Designing an antibody against a Strongyloidea HEAT repeat protein

The target is a HEAT repeat protein from Strongyloidea, possibly a single domain (residues unprefixed): MSLSATKAVASDTKLFEAFIGRLNDINSKVSLDGLDTYLATLPVLCKMYSTETHLKAVLNQLVLALMSHLSSKSEEHRTTAQKCLRETIKQIDPASLSPAIAAATRKANIKQKPFMLSIFNRLNFNLYPTKPKQVEVVALPILWECLKAGLADSEMKKAVTEFAKGLEQLMGERALLDQGSMELDPQRKKLLESLIR

The starting antibody Fv (heavy chain H:, light chain L:, each numbered sequentially): VH: EVQLVESGGGLVQPGGSLRLSCAASGFTISKYLMSWVRQAPGKGLEWVANIFGFEGFNYYLDSLKGRFTISRDNAKNSLYLQMNSLRAEDTAVYYCARKFTGPGDRDAPWGQGTLVTVSS VL: DIQMTQSPSSLSASVGDRVTITCRASQGISKNLAWYQQKPGKAPKLLLYAASKPISGVPSRFSGSGSGTDFTLTISSLQPEDFATYYCQQFKIDVSTFGQGTKVEIK

A model of the two together, with the target as the first chain:
């Protein structure tokens, strides 16, 4: 595979498909090596390639593959997956990545979702100044779903609180609460109000 | 009225440490992305660190990571910069700033800065 | 970290002139770029965010353009209060690197 900047387009899809394959391998040594290699090479690859059109086709699978390791029994897999996701939101265009992060966050289990909400919140701050409508369309349904599901788990409550405070800061309190009035019953709207207080 | 007031600057020897403070008023610091930015005499602006979110996630200029620590105290509505192993090239005015995040903000306030001089 | 390179480093201009300052990012940053103005002895002031969107109170003579790696700040008719140093900044929570600055001086 060439790292030449002059051959940017089609080879990056195959590269990301190869990462996904290694990340999804049931052999834990292969998947950990996949995480380590992804983390080490992503910044260099993103400098060399412009990938938005073709990368969109694999972003959902890439994010899901990374997320699956957040609940691994191996601490090293969990920690390295967190680093990989942080690097991904740093390196890949936020507008392209936002739908994939949202979709993965919806599918996340209780051990995965707090971290996914955290990185989604960071992504929203980077995206909102340029595409506020996209953030609202993609992120608000996730917040509404979390509020409707309830916040019994302390890690989830903390993560949802941060997510709500982030959206309140980006949108402004009035705009967030007006949208909440349209989507939430009064009890859940009061919950939202208490989280952003 | 929104205000940011830095303090804690001064003269320090190479290898020494300082802790800068930034007292915020007129807004709740934990709701915003907060920054330290420095400017050496006669030079340009250099981003030092950001702190974000209720949990206080922090980010640093790569070359400063490990020596500088950004933190905040939400109860005192204050931002801090712990600077260790100081070097002559760390001599600068250090600004505390609230980073603009979108149309919900009216401005992006900065403090007036505090001077740190690292010299034998 | 991403490198932000401004051009020119300084320029001389007269009141009424059209001034153009460029900023180049070492890799694509979409429109995640801000422009600041700094006068001697003062803290910087944010002029534009998201490459082109003005902060409240910024005069209409200030405009910004660009996406990806190449960005431009334009002052359409320079006023006496516009003689200052201008900085671009990558406008992200995890990387907020400044350009080296462009000093706009009286000719």
């Amino acid at each position: 595979m060439s790292l030449s900047a002059t051959k940017a387009v089609a080879s990056d899809t195959k590269l990301f498909e190869a990462f996904i394959g290694r990340l999804n391998d049931i052999n834990s040594k292969v998947s950990l090596d996949g995480l380590d290699t992804y983390l080490a090479t992503l910044p260099v690859l993103c400098k060399m390639y412009s990938t938005e059109t073709h990368l969109k086709a694999v972003l959902n699978q890439l994010v899901l593959a990374l997320m699956s390791h957040l609940s691994s029994k191996s601490e090293e897999h969990r920690t390295t997956a967190q680093k990989c996701l942080r690097e991904t939101i740093k390196q890949i265009d936020p507008a392209s990545l936002s739908p994939a992060i949202a979709a993965a966050t919806r599918k996340a289990n209780i051990k995965q979702k707090p971290f996914m909400l955290s990185i989604f919140n960071r992504l929203n701050f980077n995206l909102y100044p340029t595409k506020p409508k996209q953030v609202e369309v993609v992120a608000l349904p996730i917040l509404w779903e979390c509020l409707k599901a309830g916040l019994a788990d302390s890690e989830m409550k903390k993560a949802v609180t941060e997510f709500a405070k982030g959206l309140e800061q980006l949108m402004g309190e009035r705009a967030l609460l007006d949208q909440g009035s349209m989507e939430l019953d009064p009890q859940r709207k009061k919950l939202l109000e208490s989280l952003i207080r | 009225e929104v205000q940011l007031v830095e303090s804690g600057g001064g003269l320090v020897q190479p290898g020494g440490s300082l802790r800068l403070s930034c007292a915020a008023s007129g807004f709740t610091i934990s709701k915003y992305l907060m920054s330290w930015v420095r400017q050496a005499p006669g030079k340009g602006l250099e981003w030092v660190a950001n702190i974000f979110g209720f949990e206080g996630f922090n980010y640093y200029l790569d070359s400063l990571k490990g020596r500088f620590t950004i933190s905040r105290d939400n109860a005192k509505n204050s931002l801090y910069l712990q600077m260790n192993s100081l070097r002559a090239e760390d001599t600068a005015v250090y600004y505390c700033a609230r980073k603009f995040t979108g149309p919900g903000d009216r401005d992006a306030p900065w403090g007036q800065g505090t001077l740190v001089t690292v010299s034998s | 970290d991403i490198q932000m390179t401004q051009s020119p480093s300084s320029l001389s201009a007269s009141v009424g002139d059209r001034v153009t300052i460029t900023c180049r990012a070492s890799q694509g940053i979409s429109k995640n770029l801000a422009w600041y103005q700094q006068k001697p002895g003062k803290a910087p002031k944010l002029l534009l965010y998201a490459a082109s969107k003005p902060i409240s109170g910024v005069p209409s003579r200030f405009s910004g353009s660009g996406s990806g790696t190449d960005f431009t700040l334009t002052i359409s008719s320079l006023q006496p209060e516009d003689f200052a140093t201008y900085y671009c900044q990558q406008f992200k929570i995890d990387v907020s690197t400044f350009g080296q600055g462009t000093k706009v001086e009286i000719k």

However plausible, all structures and binding effects here are predictions, not measurements.

Round 1. Is there any binding benefit from H:G53T/H:F57R/L:F91I?

Prediction: no benefit, no harm. In CDR-H2, H:F57 lies against R122, whereas arginine moves beside the like-charged R86. H:E55 switches its salt bridge from K158 to R122, and H:F54 gains contact with F125 and G166, perhaps offsetting the repulsion. The other two substitutions hardly reach the target. The start remains the working design.

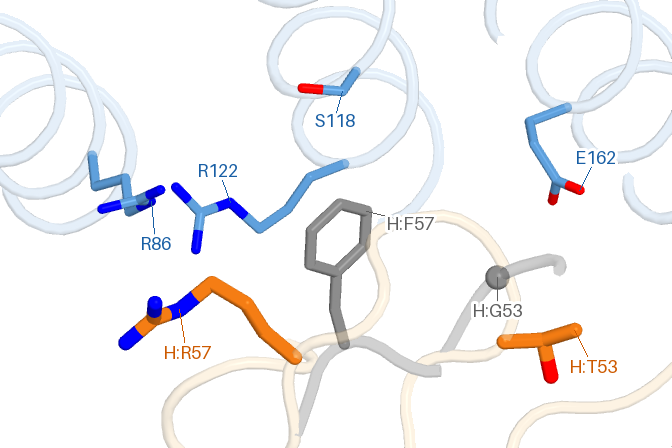
H:F57R and H:G53T near R86, R122 and E162, with old side chains gray, new ones orange and target residues blue. These views use one predicted model apiece and draw its polar contacts as dashes; a bond that most other predictions lack is treated as absent in the text.

Round 2. What happens to binding when the antibody carries H:T101S/L:K53Y?

Prediction: it probably deteriorates. Serine at H:101 in CDR-H3 still meets F125, though with one methyl group less to offer. In CDR-L2, tyrosine gives up the hydrogen bond from L:K53 to the P129 backbone. Either change could be responsible, and neither is kept.

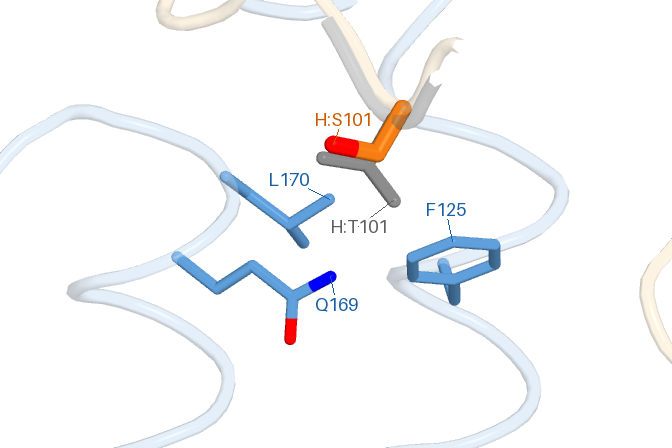
H:T101S with F125, Q169 and L170.

Round 3. Is binding enhanced in the H:Y32H/L:N32S variant?

Prediction: yes, enhanced. Both side chains shrink, in CDR-H1 and CDR-L1 respectively. H:Y32 rests against Q169, which histidine only brushes, and L:32 stays marginal. Q169 exchanges a hydrogen bond with the H:K31 backbone for one with H:D105. These contacts do not clearly explain the gain. The variant becomes the working design.

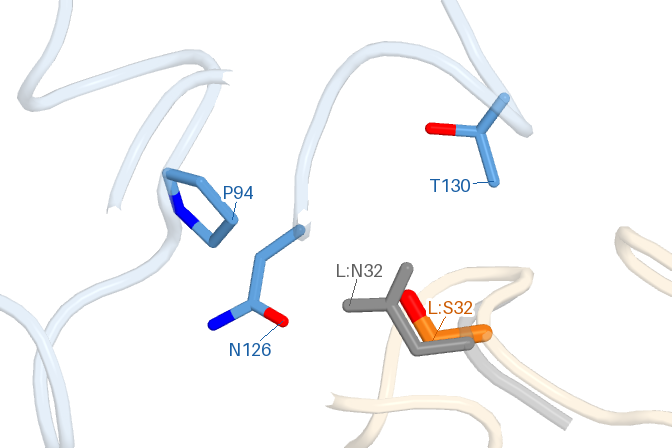
L:N32S with P94, N126 and T130.

Round 4. What is the net effect of adding H:L33H/H:Y59K/L:Y49P?

Prediction: a large loss in binding. No reliable bound arrangement emerges, so the new contacts are unknown. Previously H:Y59 hydrogen-bonded to R122, framework residue L:Y49 lay against P129, and H:L33 made no lasting contact. Lysine might repel R122 and proline might distort the framework. All three are dropped.

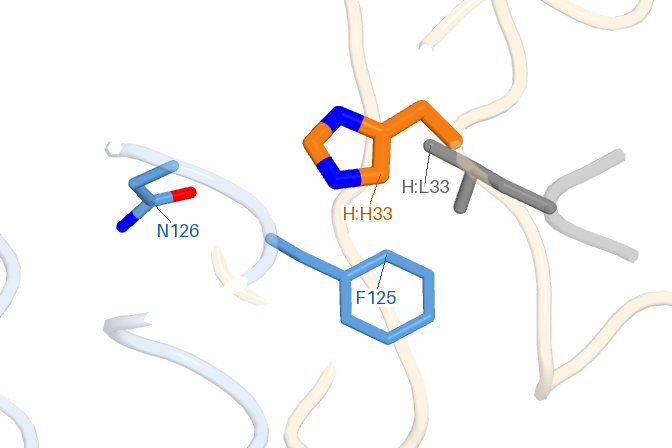
H:L33H with F125 and N126.

Round 5. Is the H:F57L/H:G102F variant a weaker or stronger partner?

Prediction: much weaker, it appears. Leucine preserves the contact with R122. Phenylalanine presses against Q169 and L170, where glycine only grazed Y128 and L170. However, the H:D105 bond to Q169 and the L:A50 contact with P129 disappear. The bulky ring may crowd CDR-H3, although its effect is not isolated. The pair is discarded.

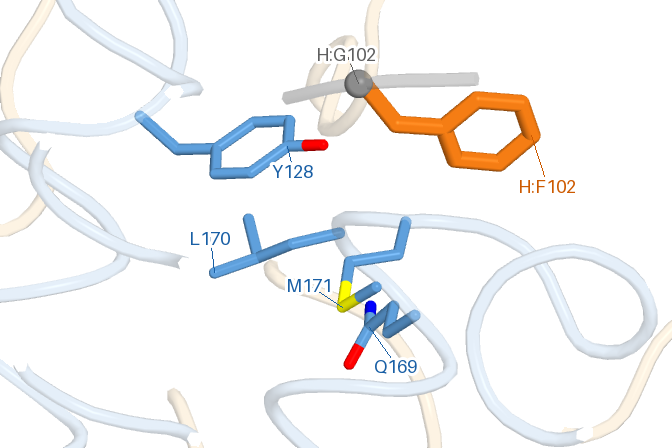
H:G102F with Y128, Q169 and L170.

Round 6. Does H:F52N/H:F57Y bring any binding benefit?

Prediction: neither benefit nor harm. Asparagine abandons the contacts of H:F52 with R122 and F125, while tyrosine keeps a ring against R122. A new salt bridge from H:E55 to R122 and a backbone bond between H:G104 and L170 may compensate. The working design stands.

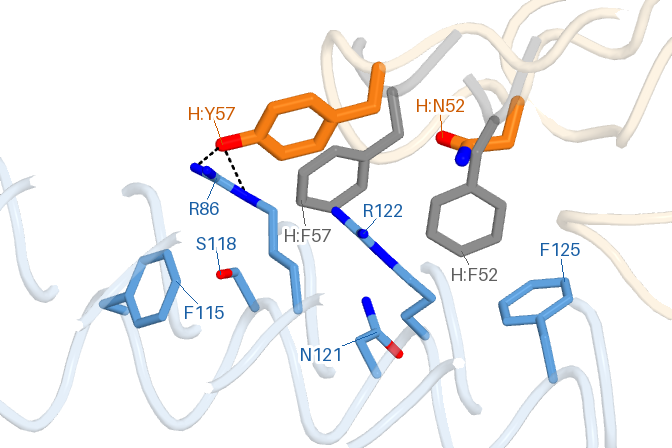
H:F57Y and H:F52N with N121, R122 and F125.

Round 7. What happens to binding with H:K31N/H:F54K?

Prediction: it probably deteriorates. The shorter asparagine loses the hydrogen bond from H:K31 to the I196 backbone. H:F54 covers both E162 and K165, but lysine retains only E162 and forms no salt bridge there. A ring may suit this mixed-charge patch better. Neither substitution is retained.

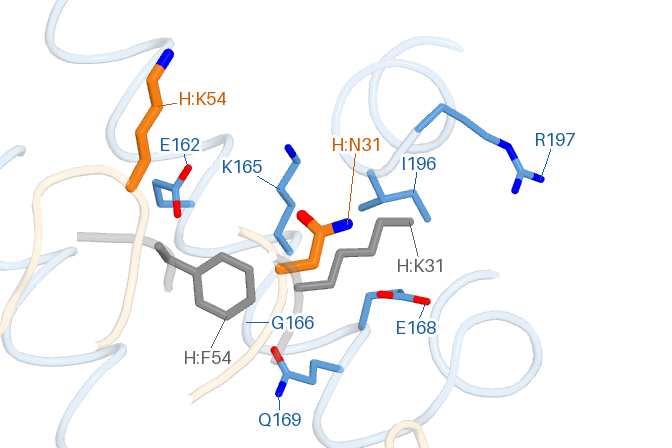
H:F54K and H:K31N with E162, K165, Q169 and I196.

Round 8. Does H:P103F/L:F91I enhance binding?

Prediction: no, binding is diminished. Phenylalanine keeps the proline's contact with Y128 and adds a backbone bond to L170, but H:D105 lets go of Q169. In CDR-L3, either residue at L:91 touches P129. L:F91I also appeared in the neutral round 1, which casts some suspicion on H:P103F, though the background differed. Both are set aside.

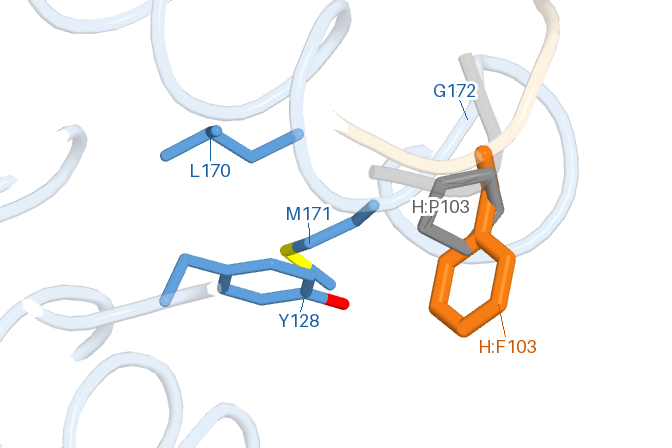
H:P103F with Y128, L170 and M171.

Round 9. What is the net effect of L:A50N/L:I93E?

Prediction: a large loss in binding. Asparagine stays against T130 and hydrogen-bonds to the P129 backbone. Glutamate, however, loses the isoleucine's contacts with R122 and F125 and its backbone bond to N126. The antibody shifts, and L:K31, L:K53 and L:K92 lose interactions too. A charge may be poorly suited to the place L:I93 fills. The pair is rejected.

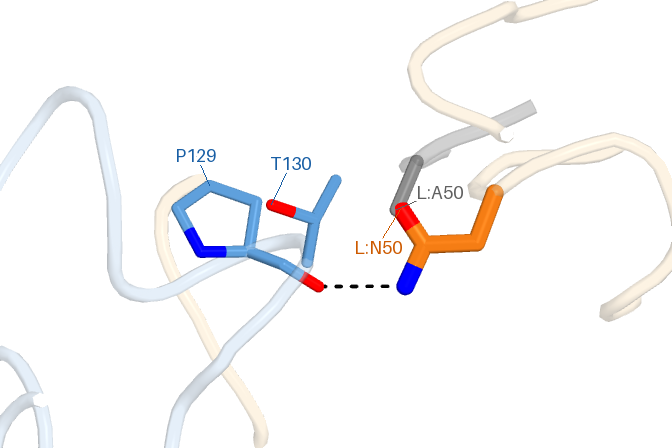
L:A50N with P129 and T130.

Round 10. Is the H:T101V/L:D94E variant a weaker or stronger partner?

Prediction: stronger, it appears. Valine replaces the threonine hydroxyl with a methyl group, giving up a hydrogen bond to Q169 but touching L170 as well as F125. That plausibly suits these hydrophobic neighbors. Glutamate at L:94 preserves the contact with K90 and the bond to N126, while L:K92 settles against K90. Both substitutions enter the working design.

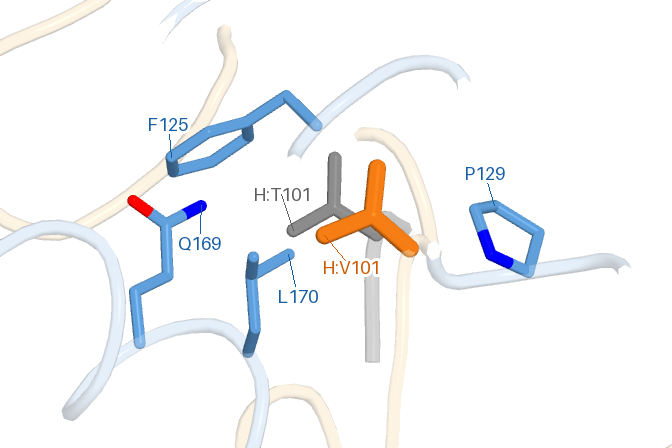
H:T101V with F125, Q169 and L170.

Round 11. Is there any binding benefit from H:G53R/H:E55D/L:K92Y?

Prediction: none, the combination is a liability. Arginine, replacing a barely engaged glycine, pairs with E162 and bonds to Q169, but sits near the positive K165. H:55 leaves the like-charged E162 for a salt bridge with R86, and L:92 moves from K90 and N126 to D93. The antibody repositions, breaking hydrogen bonds from H:F54, H:G104 and L:K53, which may outweigh the new salt bridges. Nothing is carried forward.

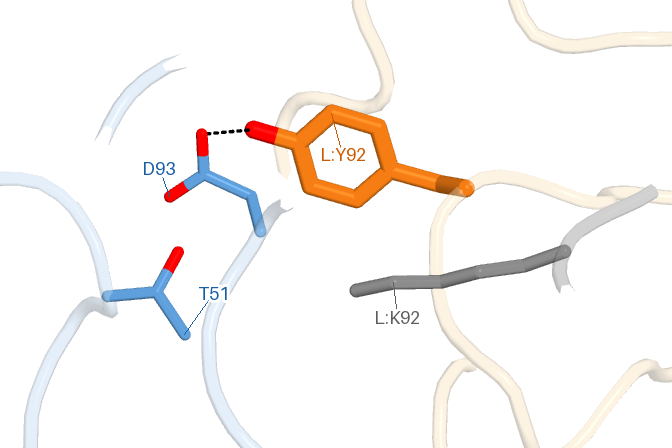
L:K92Y with T51 and D93, the old binder overlaid on the new pose.

Round 12. What happens to binding with H:P103K/L:S30T/L:I93V?

Prediction: it probably stays level. H:103 trades Y128 for M171 and a backbone bond to L170, while L:30 still only skims D93. Unlike the earlier glutamate, valine at L:93 preserves the R122 contact and the backbone bond to N126, consistent with a hydrophobic preference. The working design is unchanged.

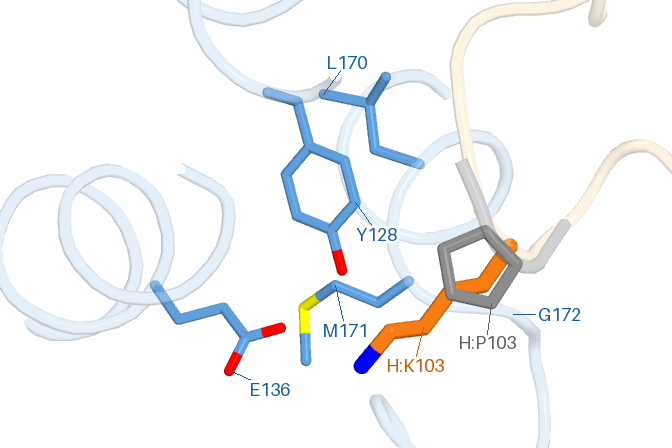
H:P103K with Y128, L170 and M171.

Round 13. Is binding enhanced by H:G102S/H:G104K?

Prediction: yes, enhanced. Serine turns glancing contacts with Y128 and L170 into close ones and hydrogen-bonds to the L170 backbone. Lysine, like the glycine before it, bonds to the Q169 backbone, but also stretches along Q169 through G172. H:F54 gains F125 and G166 while losing its bond to E162. The two side chains seem to fill space the glycines left empty, and both are adopted.

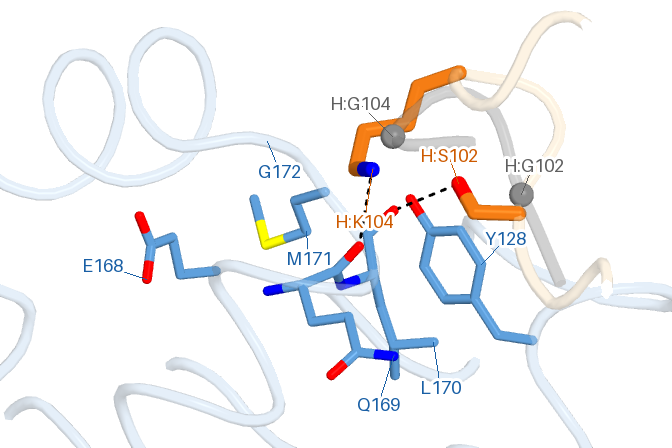
H:G104K and H:G102S with Y128, Q169, L170, M171 and G172, the old binder overlaid on the new pose.

Round 14. What is the net effect of H:S102T/L:E94T?

Prediction: a large loss in binding. Threonine at H:102 repeats the serine's contacts, and at L:94 it still bonds to N126, now through its backbone too. Yet H:V101 and H:F54 both lose F125. An extra methyl group might displace CDR-H3, or the lost negative charge might matter near K90 and R122. Neither substitution stays.

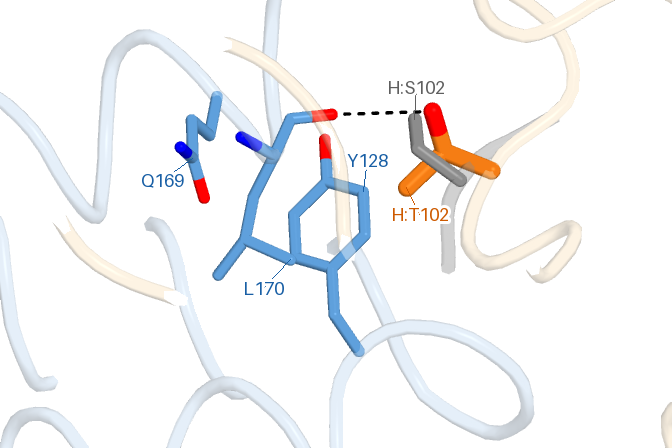
H:S102T with Y128, Q169 and L170.

Round 15. Is the L:F91M/L:K92N/L:V95P variant a weaker or stronger partner?

Prediction: stronger, it appears. Asparagine leaves the lysine's partners, K90 and N126, to hydrogen-bond with D93 and lie against P94. Methionine gives up P129, and proline only approaches K90. Elsewhere, H:L33 now meets R122 and F125. Reshaping CDR-L3 may seat both chains better, though no single substitution can be credited. All three join the working design.

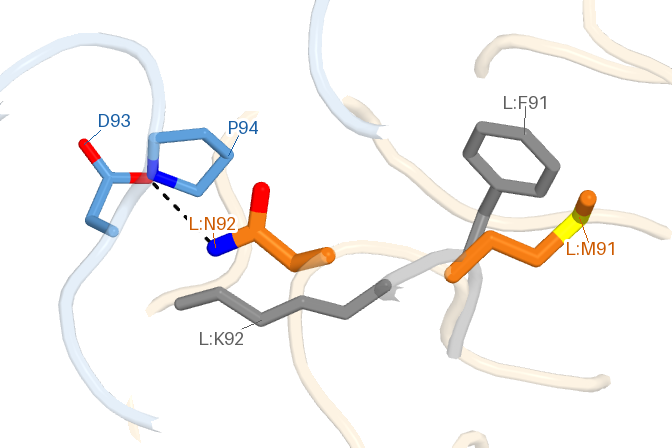
L:K92N and L:F91M with D93 and P94, the old binder overlaid on the new pose.

Round 16. Does H:P103L/L:S30Q offer any binding benefit?

Prediction: no benefit, no harm. Leucine loses the proline's contact with Y128. Glutamine reaches D93 and hydrogen-bonds to it, where serine merely brushed K131. The changes may cancel, and neither is kept.

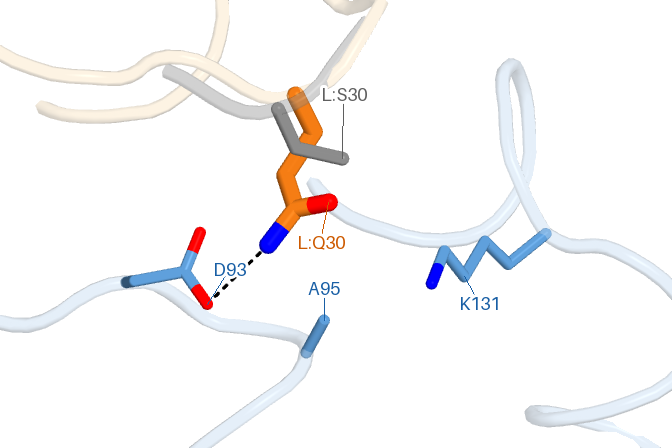
L:S30Q with D93, A95 and K131.

The best design overall comes from round 15 and carries H:Y32H/H:T101V/H:G102S/H:G104K and L:N32S/L:F91M/L:K92N/L:D94E/L:V95P. It is predicted to bind far better than the start, with a confidently modelled interface.

Its sequence is: VH: EVQLVESGGGLVQPGGSLRLSCAASGFTISKHLMSWVRQAPGKGLEWVANIFGFEGFNYYLDSLKGRFTISRDNAKNSLYLQMNSLRAEDTAVYYCARKFVSPKDRDAPWGQGTLVTVSS VL: DIQMTQSPSSLSASVGDRVTITCRASQGISKSLAWYQQKPGKAPKLLLYAASKPISGVPSRFSGSGSGTDFTLTISSLQPEDFATYYCQQMNIEPSTFGQGTKVEIK

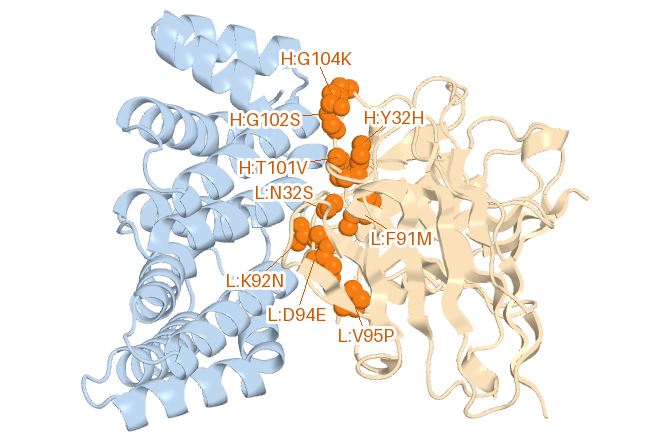
The final complex, with the target pale blue, the binder pale orange and side chains that differ from the start as orange spheres.

The predictions favor hydrophobic cover for the helical surface around R122 and F125, supplied by H:L33, H:F52, H:F57 and H:V101, with H:F54 lying across E162, K165 and G166. In CDR-H3 they favor a small hydrogen-bonding residue at H:102 beside Y128 and L170, and a long lysine at H:104 along Q169 to G172. CDR-L3 does best with asparagine at L:92 for D93, a hydrophobic residue at L:93, and glutamate at L:94 for K90, R122 and N126. Salt bridges from H:K31 to E168, H:E55 to K158 and H:D62 to K90 complete the interface.

H:52, H:57 and H:103 tolerate some substitutions. The predictions argue against bulk or branching at H:102, a charge at L:93, lysine at H:54, losing the acid at L:94, and changing H:L33, H:Y59 and L:Y49 together. Each warning rests on substitutions made in combination, so the individual culprits remain uncertain.